A phenylalanine on a loop of the target, a BFN domain-containing protein from Eubacteriales, stood out in this site: side chains from both helices of a 66-residue minibinder gathered around it. All structures and binding outcomes here are computer predictions, not measurements.

Target sequence: MRVVVHEGNLRLRLPIPLRLASLAVNLVPEVAFVKMRESVPEPFRELLTKESFKVIVRDCVSVLRQYKGLEIVHVEAKDGTYVSIRI

Starting binder: MSREEFEEIKREQEEKMEEEFKEEIEEFKRSLEENGFTVNSEGAYFVDDLVVDQFWEKLYEMKQNA

Here is the predicted structure of the unmutated complex.
Amino acid sequence: MRVVVHEGNLRLRLPIPLRLASLAVNLVPEVAFVKMRESVPEPFRELLTKESFKVIVRDCVSVLRQYKGLEIVHVEAKDGTYVSIRI
Amino acid sequence: MSREEFEEIKREQEEKMEEEFKEEIEEFKRSLEENGFTVNSEGAYFVDDLVVDQFWEKLYEMKQNA
Repeated sequence: MRVVVHEGNLRLRLPIPLRLASLAVNLVPEVAFVKMRESVPEPFRELLTKESFKVIVRDCVSVLRQYKGLEIVHVEAKDGTYVSIRI
Repeated sequence: MSREEFEEIKREQEEKMEEEFKEEIEEFKRSLEENGFTVNSEGAYFVDDLVVDQFWEKLYEMKQNA
């Protein structure tokens, strides 16, 4: 997965609900793990360790490779300058 | 844990997270549009669904094996 983002007055906070935690693991693994564990309901929380989290992320990345090249976010300025995030 | 119990827990958590996800995405889009940008995030929604389903299925497998 490749991310190209230009900073500015934009909020670059991607939503990191349970659904998007895998995107954060490559950038800030410790923060992603903590946030993910806090989001997981109690019957499963103890199952989520740093080790099992890494396995889950690896499995998710494997699935996403089937969609290599898919543009997930496109942000375009009026002058045609743009940011594109692709798997 | 039974499949029925798992699906109930998953459904409740997804409803909560989906509302939070929607609010964050719309705030993000609004902020960018106010600064003159155009945002397309349809691929992000697709990827989010795939990843979340994979994540939950893995949690279920781990619970069954614990």

That phenylalanine was F44, and the binder surrounded it with M1, F6, I9, W56, L59 and K63. The binder's second helix also ran along the target helix bearing I56, C60, L64 and Y67, while its short strand paired with the target's backbone at H74 and E76. This starting design served as the first lead, and all mutations below are in the binder.

## Design 1: strand and second helix

N40I/F46K scored below the starting design. Binder N40 had made a backbone hydrogen bond with target H74, and F46 had rested against target Y67 and L70. The variant could not be placed reliably, so its contacts were unknown. Lysine would be a poor substitute for an aromatic ring on that nonpolar patch, but this pair alone could not show which mutation mattered.

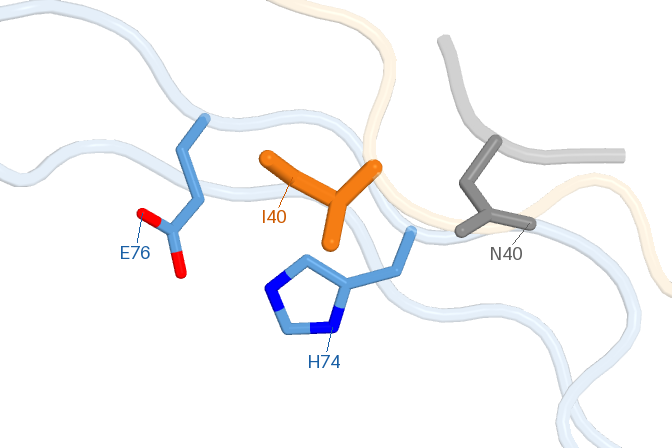
N40I beside target H74 and E76, with the old side chain in gray, the new one in orange and the target's residues in blue. These views use one predicted model apiece and draw its polar contacts as dashes; the description keeps to bonds found in a majority of the models.

## Design 2: a helical glycine

G43S on its own also scored below the start. The glycine had only grazed target E71 and I72, whereas serine packed against L70 and I72. Closer contact did not help, possibly because a polar hydroxyl crowded these nonpolar side chains just where binder A44 hydrogen-bonded to the target's backbone.

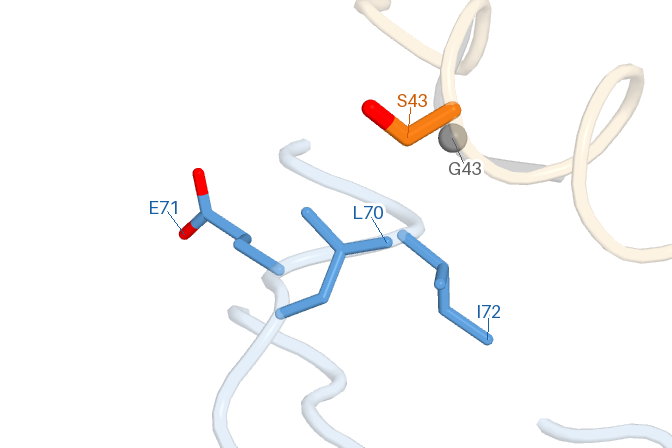
G43S with target L70, E71 and I72.

## Design 3: a valine and two aromatics

V39I/F46K/W56L scored far below the starting design and gave no dependable pose. The original residues had touched separate parts of the target: V39 at V75, F46 at Y67 and L70, and W56 at P41 and F44. F46K had now appeared in two losing designs, although a bulkier strand residue or the loss of tryptophan could have added to the damage.

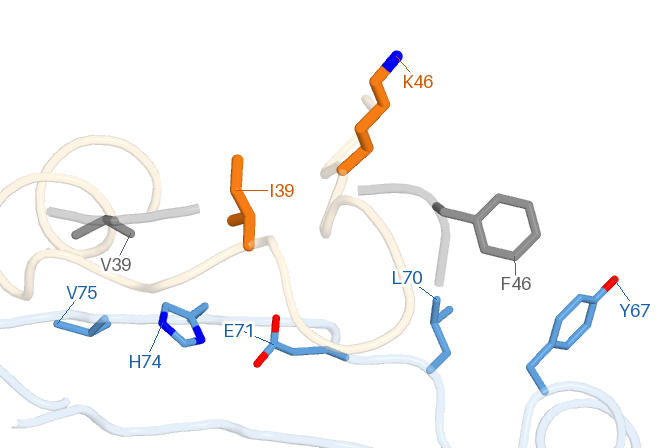
V39I and F46K, laid onto the earlier design's pose, with target Y67, L70, E71, H74 and V75.

## Design 4: changes in both helices

With Q13S/L32V/L59K, the binder again scored far below the start. Q13 had hydrogen-bonded to the backbone of target S39, L32 had touched target V75, and L59 had leaned on target F44. No trustworthy complex emerged for comparison. Shortening two side chains and putting a charge beside the phenylalanine were all plausible costs, and they could not be separated.

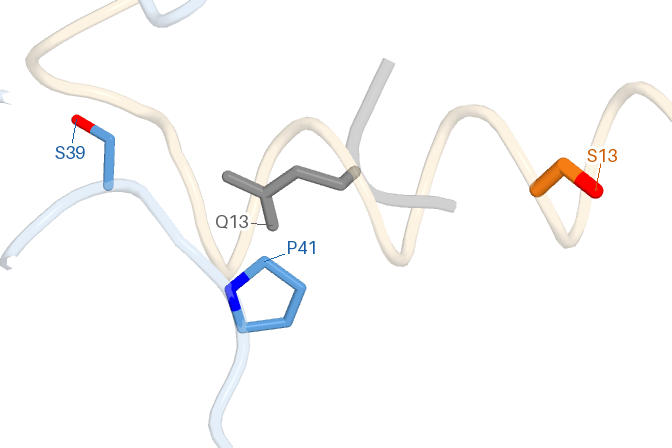
Q13S, overlaid on the earlier design's pose, near target S39 and P41.

## Design 5: an amide and a loop serine

Q13N/S41V scored above the start and became the current lead. The shorter N13 kept its contact with target P41 but gave up the hydrogen bond to S39. Binder V41, like the serine before it, only brushed target I72. Elsewhere, binder M17 reached target S39, and A44 stopped packing against target I72. These shifts did not clearly explain the gain, and neither mutation could be credited alone.

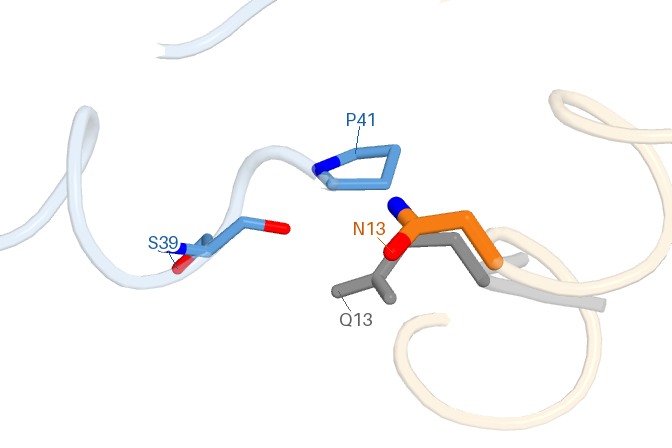
Q13N next to target S39 and P41.

## Design 6: a smaller residue at 47

V47A scored about level with the current lead and was not kept. Valine had packed against target L64, while alanine hardly reached L64 or I72. Binder A44 and Q54 picked up contacts with target I72 and D59, respectively, and M17 lost target S39. The valine's bulk appeared dispensable, perhaps because other contacts compensated.

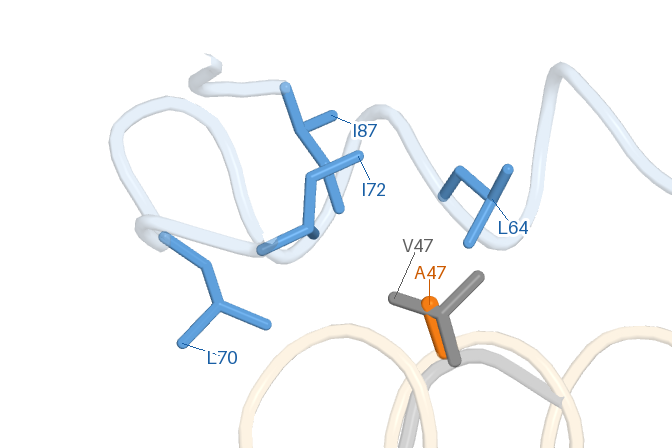
V47A among target L64, L70, I72 and I87.

## Design 7: the strand threonine

The single mutation T38G scored below the current lead. The backbone hydrogen bond to target E76 survived, and the shifts at binder A44 and M17 had also occurred harmlessly in design 6. The likelier explanation lay in the backbone: branched threonine favors a strand conformation, whereas flexible glycine makes a short strand more costly to hold in place.

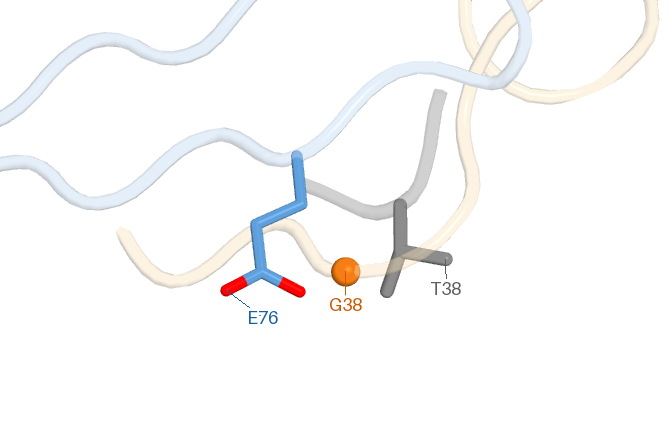
T38G beside target E76, with the old binder laid onto the new pose.

## Design 8: methionine at 59

L59M made little difference, scoring on a par with the current lead. Leucine had touched target F44 and L48, and methionine retained only F44. Binder M62 also lost target I56, while Q54 gained target D59. Another nonpolar side chain of similar size seemed acceptable here, but the lead kept its leucine.

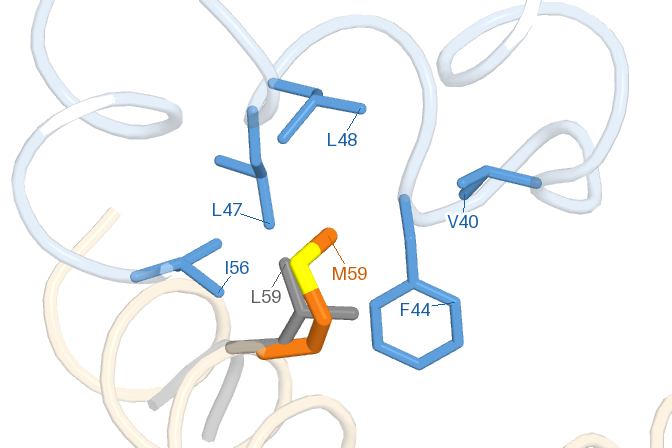
L59M with target V40, F44, L47, L48 and I56.

## Design 9: both helices and the C-terminus

E18H/V47A/A66Q scored above the current lead, and all three mutations were carried forward. The terminal alanine had scarcely reached target L47, but glutamine packed against it and hydrogen-bonded to target E46. Binder position 18 had no steady contact before or after, and A47 again loosened the contact with target L64 as Q54 gained target D59.

Since V47A alone had been neutral, the longer reach of Q66 was an attractive explanation. It was never tested separately, however, so a contribution from H18 or from the combination remained possible.

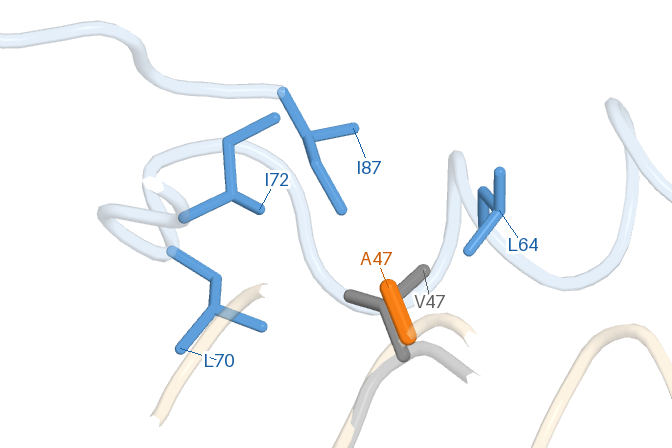
V47A in this design, shown with target L64, L70, I72 and I87.

## Design 10: the first helix and the tryptophan

E14Q/S31A/W56F scored roughly even with the current lead, which stayed in place. F56 lost the tryptophan's contacts with target P41 and F44, while position 14 remained without a steady partner. Meanwhile, the binder's first helix gained contacts: A31 with target P15, M17 with target R19 and M36, and F21 with target R19. These may have offset the smaller ring, so the tie did not prove that W56 was unimportant.

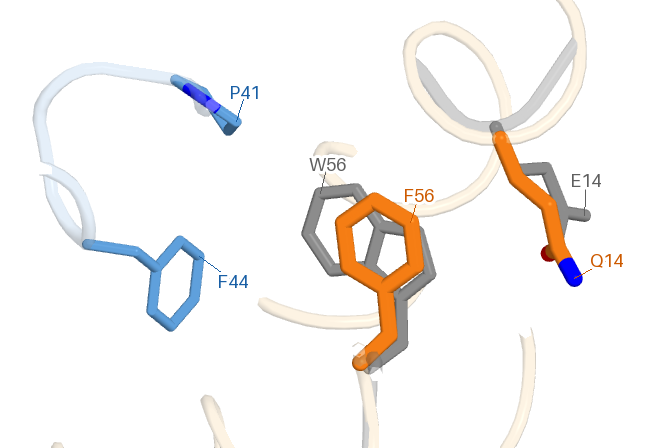
W56F and E14Q, with target P41 and F44.

## Design 11: three aromatic substitutions

E24W/L50F/K58Y scored far below the current lead. W24 found no stable contact, and F50 lay against target Y67 as leucine had. The clearest change was at binder position 58, where tyrosine touched target V55 and I56 but could not replace lysine's salt bridge to D59. Nearby, binder Q54, L59 and M62 lost their respective contacts with target D59, L48 and I56.

Losing the charge pair and unsettling the helix around it was a reasonable reading, although K58Y was not isolated.

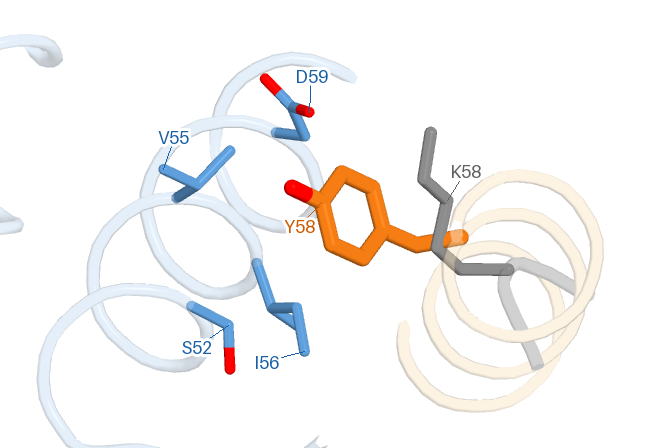
K58Y facing target S52, V55, I56 and D59.

## Design 12: isoleucine at 40

Tried alone, N40I scored about the same as the current lead and was not adopted. Isoleucine preserved the backbone hydrogen bond with target H74 and added packing against that residue, consistent with a position that works mainly through its backbone. This pointed to F46K as the likelier problem in design 1, with the caveat that the lead had changed since then.

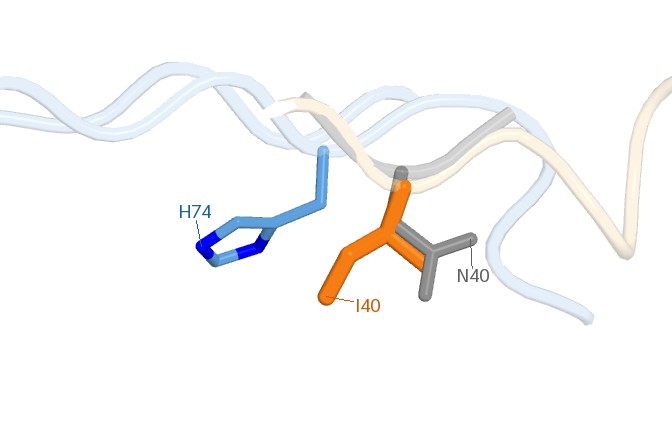
N40I against target H74.

## Design 13: histidine at 48

D48H scored above the current lead and replaced it. Although D48 had formed a salt bridge with target R19 in the starting design, it had no steady target contact by this stage, and neither did histidine. Binder M1 and K63 gained contacts with target P43, while I9 lost target P41. Removing a negative charge may have altered the electrostatics or the seating of the helix, but no direct contact accounted for the improvement.

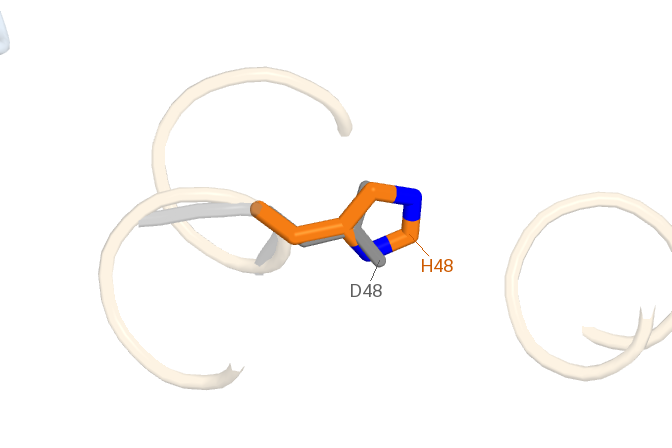
D48H, with no target residue close enough to be drawn.

## Design 14: a shorter acid and a leucine isomer

E27D/L59I scored level with the current lead, so neither mutation was retained. The shorter D27 lost glutamate's contact with target R19, while I59 kept both target F44 and L48. The contacts with target P43 disappeared, but binder I9 regained target P41 and L50 reached target V63. As with methionine, a medium-sized nonpolar residue appeared to suit position 59.

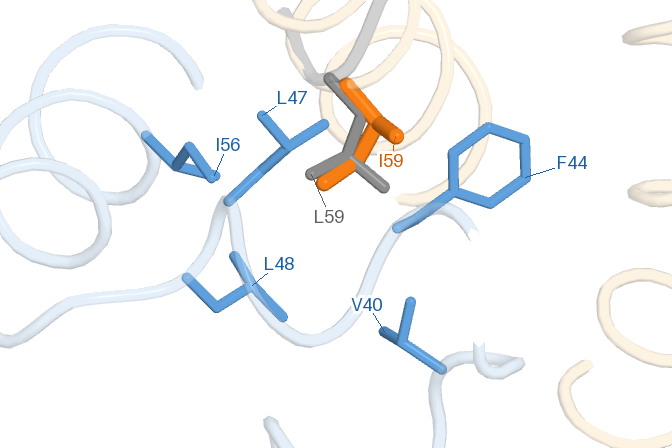
L59I surrounded by target V40, F44, L47, L48 and I56.

## Design 15: along the second helix

G43F/L59F/M62N scored far below the current lead, with no reliable placement on the target. G43 had sat close to target L70, E71 and I72, where even serine had been unfavorable, so a ring may well have clashed. L59 had fitted against target F44 and L48, and M62 against target L47, S52 and I56. Extra bulk at 59 or a short polar residue at 62 could also have disrupted that packing.

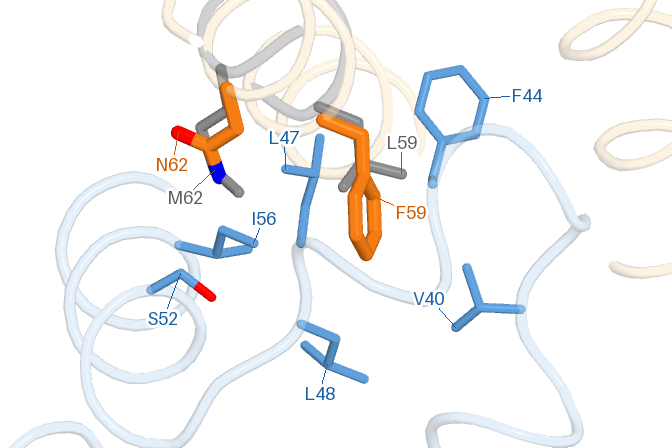
L59F and M62N with target V40, F44, L47, L48, S52 and I56.

## Design 16: positions 27 and 59

The pair E27Y/L59D scored far below the current lead, and its pose was too uncertain to interpret. E27 had touched target R19, and L59 had packed against target F44 and L48. Burying aspartate among those nonpolar residues would be costly, which fitted the earlier loss with lysine and the tolerance of methionine and isoleucine. An effect of E27Y could not be excluded.

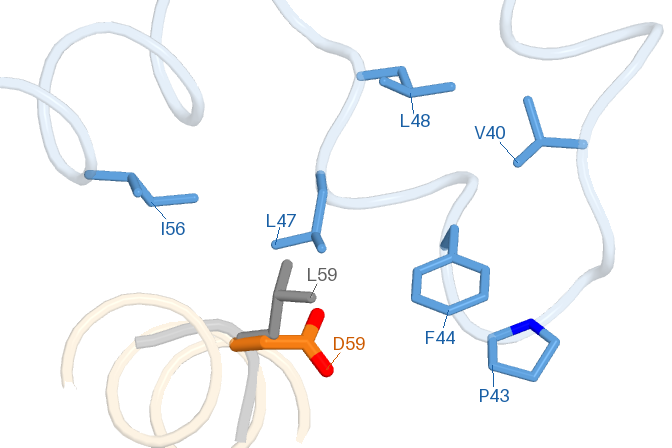
L59D near target V40, P43, F44, L47, L48 and I56.

## The best design and what the predictions favored

Design 13 was the best overall. It carried Q13N/E18H/S41V/V47A/D48H/A66Q and scored far above the start, with a confidently predicted interface.

Final sequence: MSREEFEEIKRENEEKMHEEFKEEIEEFKRSLEENGFTVNVEGAYFAHDLVVDQFWEKLYEMKQNQ

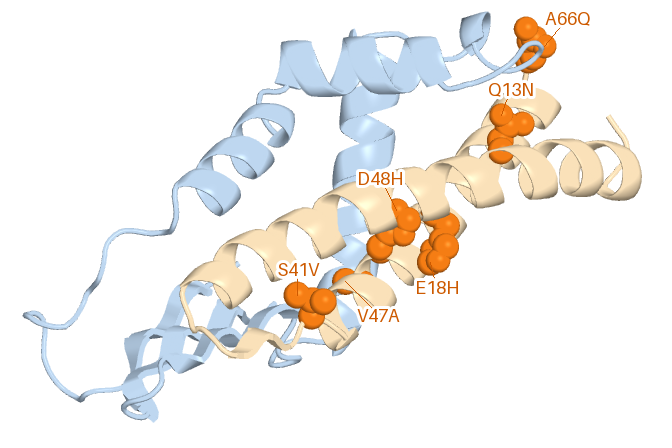
The whole final complex, with the target in pale blue, the binder in pale orange and the side chains that differ from the start as orange spheres.

The predictions favored a largely nonpolar enclosure for target F44, built from binder M1, F6, I9, W56, L59 and the long side chain of K63. Position 59 suited leucine, methionine or isoleucine. Along the same helix, binder F46, L50, V51, F55 and M62 covered the target's hydrophobic surface, K58 paired with target D59, and Q66 extended the packing at target L47. Several of these residues were never varied, so their roles rested on the modelled contacts alone.

At the target's strand, the favored binder made backbone hydrogen bonds through positions 38, 40 and 44, with L32, F37 and V39 covering target V75. Threonine was preferred to glycine at 38, glycine to serine at 43, and histidine to aspartate at 48. Position 40 tolerated isoleucine, and 47 tolerated alanine.

The remaining warnings came from combined mutations and were less certain. The predictions argued against a charge or an aromatic ring at binder position 59, lysine at 46, bulk at 43, a short polar residue at 62, and giving up the salt bridge at 58.